Improving a nanobody against a Psychrobacter integrase domain

The target is an integrase arm-type DNA-binding domain-containing protein from Psychrobacter.

Target sequence: MEQRKPISSDRSISSHKAEDKEYLVPVKGCPKLYLMVRPNGTKSWVYRYLSPTYSKNRRLSLGVYPNVSFARACDIWRENEDFITKGLDPKEHREEIRHILVSKTKNSFNHFAWEYFDTLEQTQKVNS

Starting nanobody, numbered sequentially along the chain: EVQLVESGGGLVQAGGSLRLSCAASGSISGIVTMGWYRQAPGKQRVVVASINVLGNTKYSNSVKGRFTISRDNAKNTVYLQMNSLKPEDTAVYYCWLVTIRSRLYWGQGTQVTVSS

Nothing here is tested at the bench: all structures and all effects on binding are computed predictions.

The first mutant, T33Q+N52D+V98Y, is predicted to bind far worse than the starting design and is dropped. In the parent sequence, T33 in CDR1 grazes target E96, N52 in CDR2 hydrogen-bonds to it, and V98 in CDR3 rests against target F83 and H93. The mutant has no reliable binding pose. An aspartate could repel the glutamate and a tyrosine could crowd the aromatic rings, but the effects cannot be separated.

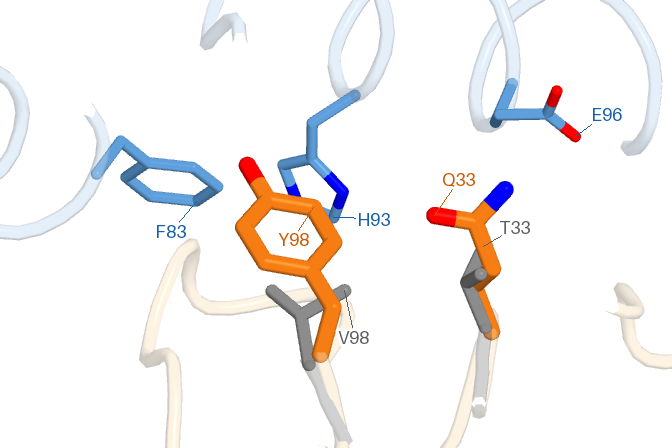
V98Y and T33Q laid onto the parent's pose near target F83, H93 and E96, with old side chains gray, new ones orange and target residues blue. Here and below, any dashes link polar atoms that lie close in one sampled model; the discussion ignores those that don't recur across predictions.

R101L, in CDR3, is computed to destabilize binding. The arginine has no steady target contact, yet with leucine in its place the nanobody finds no convincing pose. The contacts do not explain why, and the parent sequence stands.

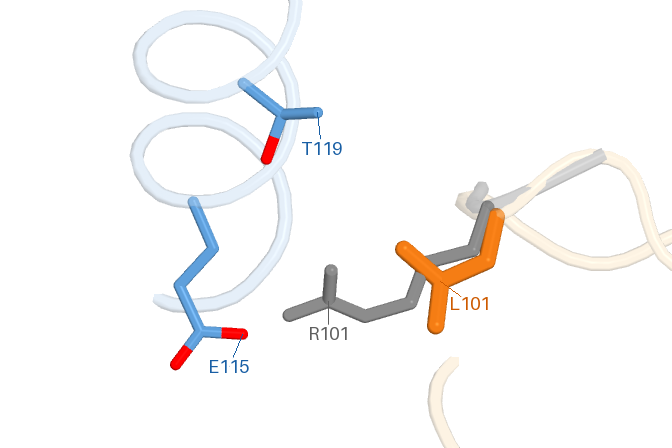
R101L laid onto the parent's pose, with target E115 and T119.

Once V98A+R101L is in the sequence, predicted affinity is far higher. A98 still touches target F83 and H93, while L101 now packs against target A113 and Y116. Binder V32, V47 and I100 gain contacts with target E96, L88 and W114, respectively, although binder S102 loses its hydrogen bond and packing at target H93 and F83. This mutant differs from the previous one only by V98A, so the alanine is what makes the difference when leucine is present. The smaller side chain may let CDR3 settle where the leucine can reach a nonpolar surface. Both substitutions enter the parent sequence.

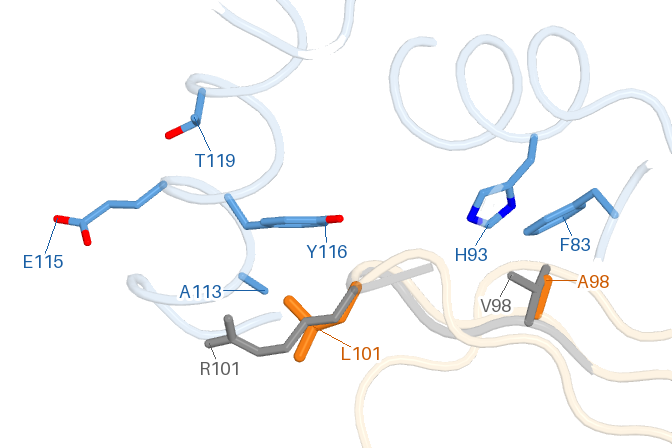
V98A and R101L, with target F83, H93, A113, Y116 and their neighbors.

W96M probably impairs binding, according to the prediction, and is not kept. The CDR3 tryptophan packs against L88 in a target loop, which methionine only brushes. Contacts from binder V32 to target I100 and from binder Y37 to target K86 also disappear. A broad, rigid ring seems to support this edge of the interface better than a flexible chain.

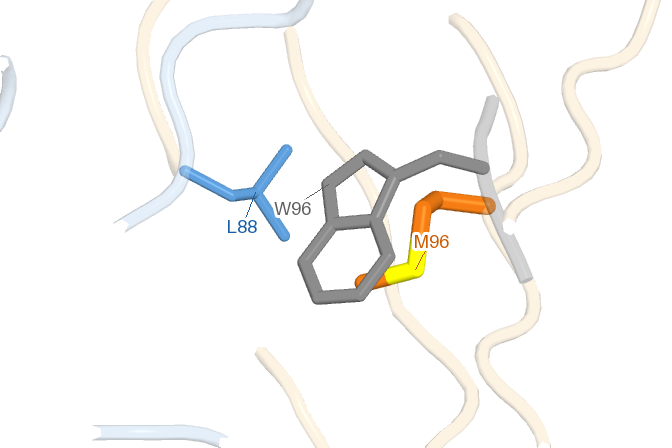
W96M beside target L88.

The A98G+L101E mutant is expected to bind worse and is set aside. Glycine gives up the packing on target F83 and hardly reaches H93. Glutamate trades the leucine's contacts with target A113 and Y116 for a glancing approach to E79, another acid. The pose shifts, and binder I100 leaves target F109 and A113. Both substitutions remove nonpolar contact, so either could contribute.

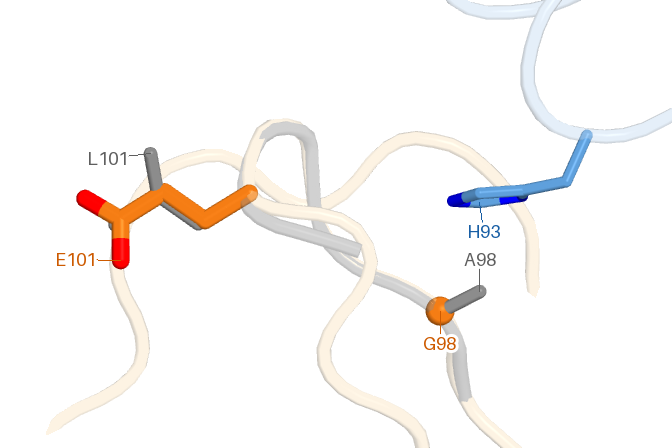
L101E and A98G near target H93, with the parent laid onto the mutant's pose.

G30F+A98L+T99G is modelled as strongly destabilizing, with no dependable pose, and is discarded. In the parent, G30 in CDR1 skims target F109, A98 fits against target F83 and H93, and T99 hydrogen-bonds to H93 through its backbone. Glycine could keep that bond in principle, but may loosen CDR3. Crowding by leucine at 98 is also plausible, though not isolated here.

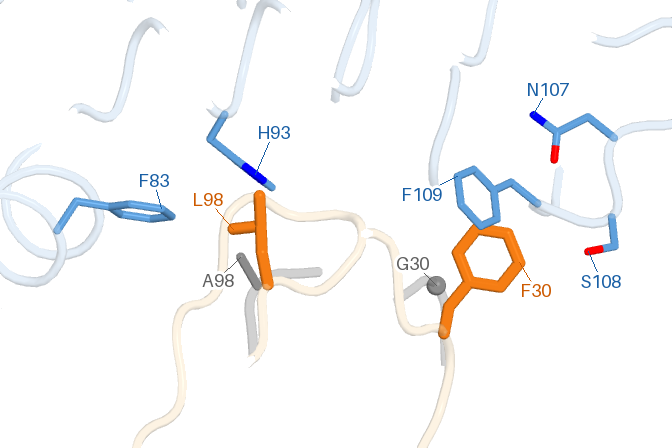
A98L and G30F laid onto the parent's pose, with target F83, H93, N107, S108 and F109.

With V32F in CDR1, predicted affinity falls sharply, so valine stays. V32 nestles among target H93, E96, I97, I100 and F109. Phenylalanine still touches the first four, but the pose moves, and binder R45, V53 and I100 lose their packing on target K86, I100 and F109, respectively. The ring appears too large for the space, keeping local contacts at the expense of others.

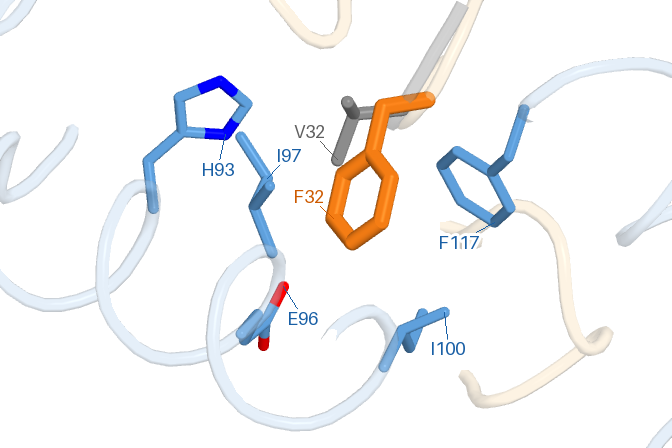
V32F with target H93, E96, I97, I100 and F117, the parent laid onto the mutant's pose.

For G30A+I31L+S102R, the prediction is a severe impairment, and the parent is retained. Binder G30 and I31 lie at the fringe of target F109, while S102 in CDR3 sits loosely among target E79, F83, H93, Y116 and L120. The mutant yields no trustworthy pose. Arginine may be too long for that space, or CDR1 may change shape; these light contacts cannot settle the matter.

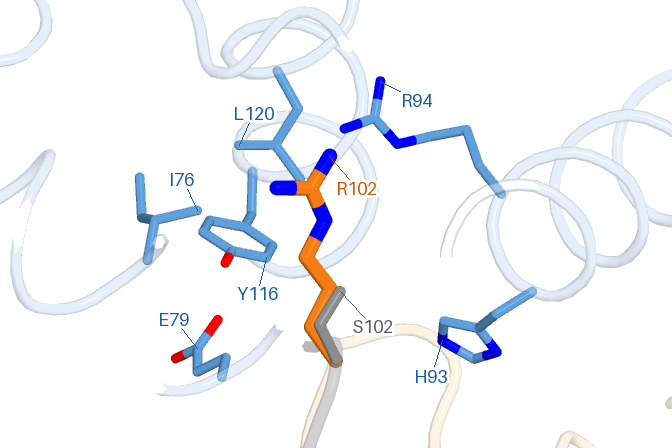
S102R laid onto the parent's pose, with target I76, E79, H93, R94, Y116 and L120.

The N56D+L101R mutant is predicted to bind worse and goes no further. In CDR2, D56 gains a hydrogen bond to target H99 where asparagine had no steady partner. The restored R101 still packs on target Y116, but loses A113 and sits near the like charge of target R72. Binder I100 also loses target W114. The new hydrogen bond apparently does not offset these costs.

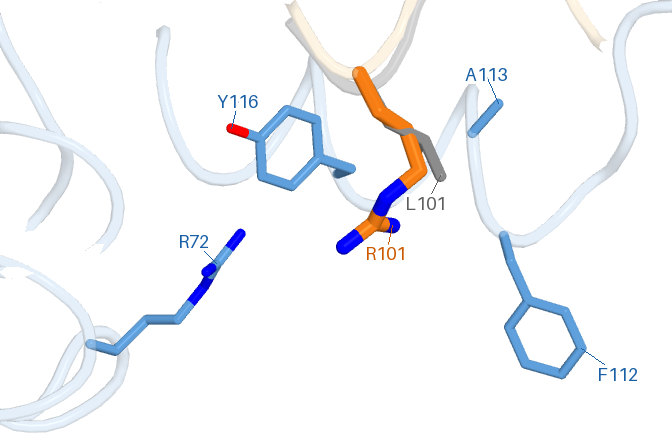
L101R with target R72, F112, A113 and Y116.

G30Y+I100V is computed to weaken the complex and is rejected. Y30 adds packing against target S108, F109 and N110. In CDR3, valine keeps the isoleucine's contacts with target I97, F109 and A113 but no longer reaches W114, and binder V32 loses target E96 and I100. Either substitution could be responsible, but added contact at the rim seems a poor exchange for packing at the center.

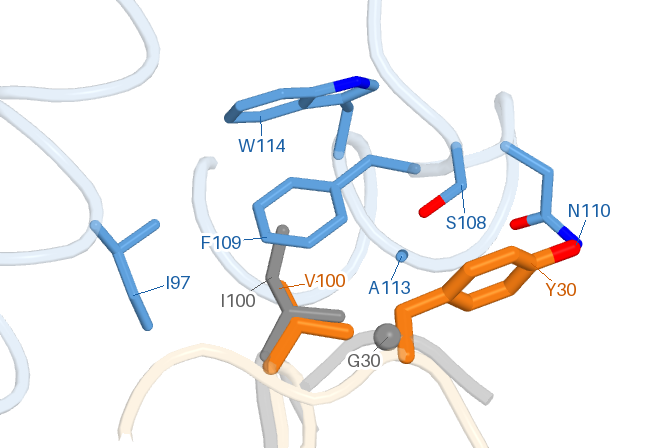
I100V and G30Y, with target I97, S108, F109, N110, A113 and W114.

Once I31V+L54N+S102G is introduced, expected affinity is much lower, and the parent is again kept. Binder I31 and S102 make only light contacts, while L54 in CDR2 leans on target I100 and S103. No credible pose emerges for the mutant. Lost packing and a more flexible CDR3 are both possible causes.

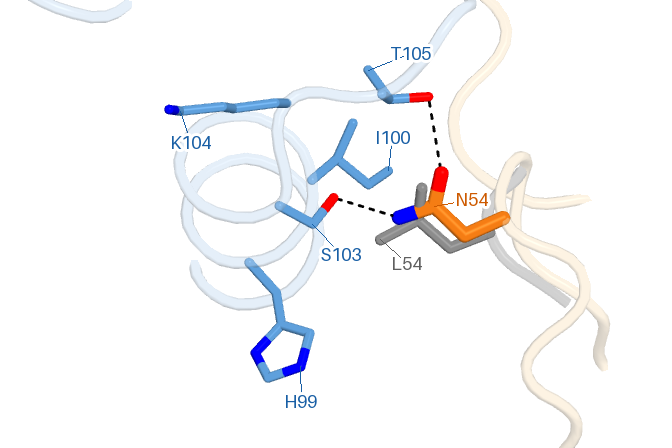
L54N with target H99, I100, S103, K104 and T105.

S102N is a probable improvement in modelled binding and joins the parent sequence. Where serine only grazes its surroundings, asparagine hydrogen-bonds to target E79 and N80 and packs against E79 and Y116. Its amide reaches a little farther than a hydroxyl and offers both a donor and an acceptor, which likely suits this polar stretch of helix.

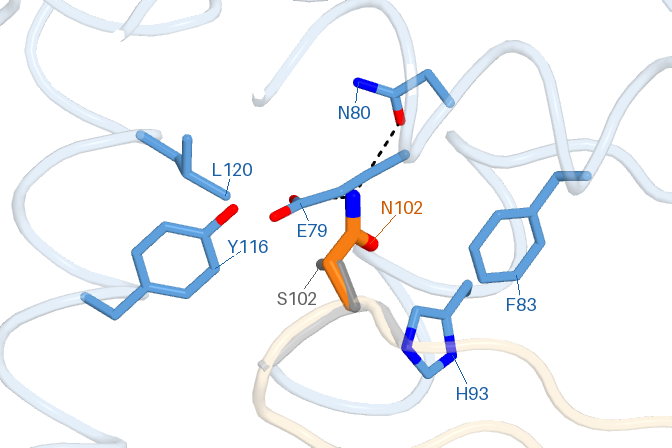
S102N with target E79, N80, F83, H93, Y116 and L120.

The T33S+L54E+N56R mutant is predicted to bind better and becomes the parent sequence. In the outgoing parent, L54 packs against target H99, S103 and T105; glutamate instead hydrogen-bonds to S103 and T105, whose hydroxyls suit a carboxylate, and still packs on T105. R56 turns an idle position into a salt bridge with target E96. S33, like the threonine, scarcely touches E96. The two CDR2 substitutions offer the likeliest explanation, though neither is tested alone.

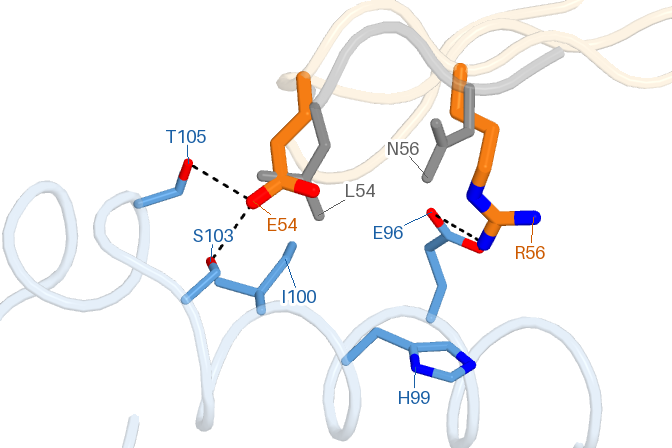
L54E and N56R, with target E96, H99, I100, S103 and T105.

V32L is modelled as highly destabilizing and is not adopted. Valine's snug fit among target H93, E96, I97, I100 and F109 gives way to no reliable pose at all. Together with V32F, this suggests that the site has little room for even one extra carbon.

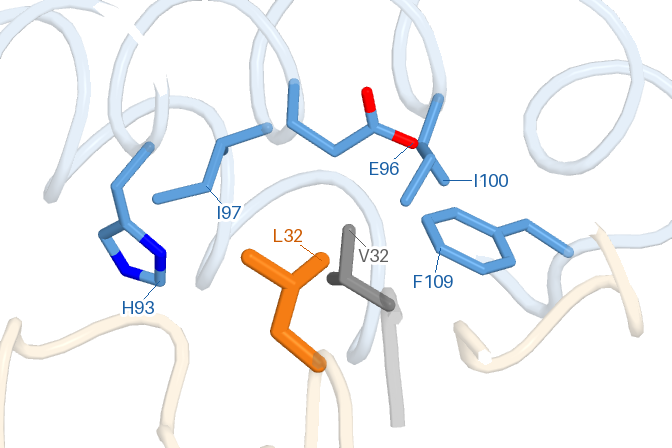
V32L with target H93, E96, I97, I100 and F109.

With E54G in place, computed affinity is far lower, so glutamate remains. Glycine loses both hydrogen bonds, to target S103 and T105, and makes no steady target contact. This single substitution suggests that the side chain at 54 matters, although glycine may also loosen CDR2.

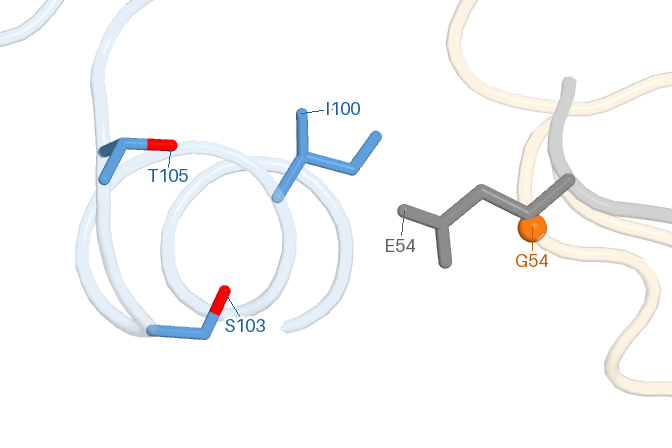
E54G with target I100, S103 and T105.

A98R+I100P+L101I is predicted to impair binding severely and is dropped. It alters three CDR3 residues that together cover target F83, H93, I97, F109, A113, W114 and Y116, and no convincing pose remains. Arginine brings bulk and charge to a small site, proline constrains the backbone, and isoleucine moves the side chain's branch point. Any of these could disturb the fit.

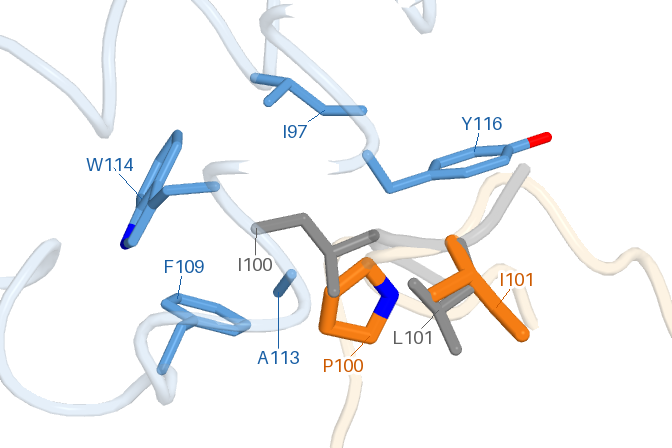
I100P and L101I laid onto the parent's pose, with target I97, F109, A113, W114 and Y116.

The best design carries T33S+L54E+N56R+V98A+R101L+S102N. It is predicted to bind far better than the starting nanobody, with a confidently modelled interface.

Final sequence: EVQLVESGGGLVQAGGSLRLSCAASGSISGIVSMGWYRQAPGKQRVVVASINVEGRTKYSNSVKGRFTISRDNAKNTVYLQMNSLKPEDTAVYYCWLATILNRLYWGQGTQVTVSS

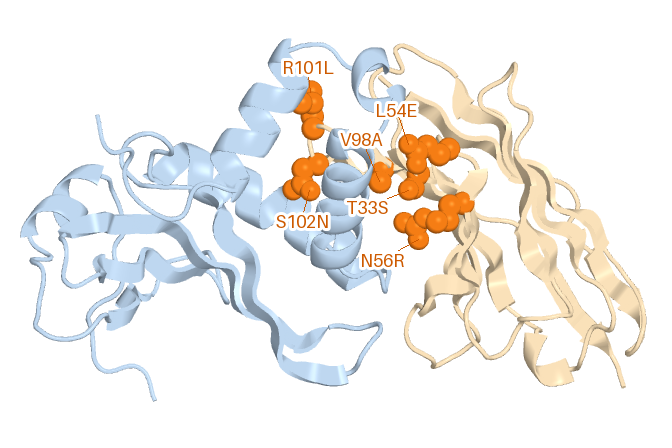
The whole final complex, with the target pale blue, the nanobody pale orange and side chains that differ from the start as orange spheres.

Against this target, the predictions favor a closely fitted nonpolar center. Binder position 32 does best as valine against the helix bearing target H93, I97 and I100, and position 98 as alanine against target F83 and H93. Alongside that alanine, isoleucine at binder 100 reaches target F109 and W114, and leucine at 101 covers target A113 and Y116. Tryptophan at binder 96 holds the edge at target L88, while binder L104 and W106 pack around target D82 and K86.

Around this center, the predictions favor polar side chains matched to their neighbors: asparagine at binder 102 for target E79 and N80, glutamate at 54 for target S103 and T105, and binder N52, R56 and K58 around the negative charge of target E96. They argue against enlarging binder 32, stripping the side chain from 54 or replacing the ring at 96 with methionine. Less certainly, since these come from combined substitutions, they discourage bulk or glycine at 98, shortening 100 and placing a charge at 101.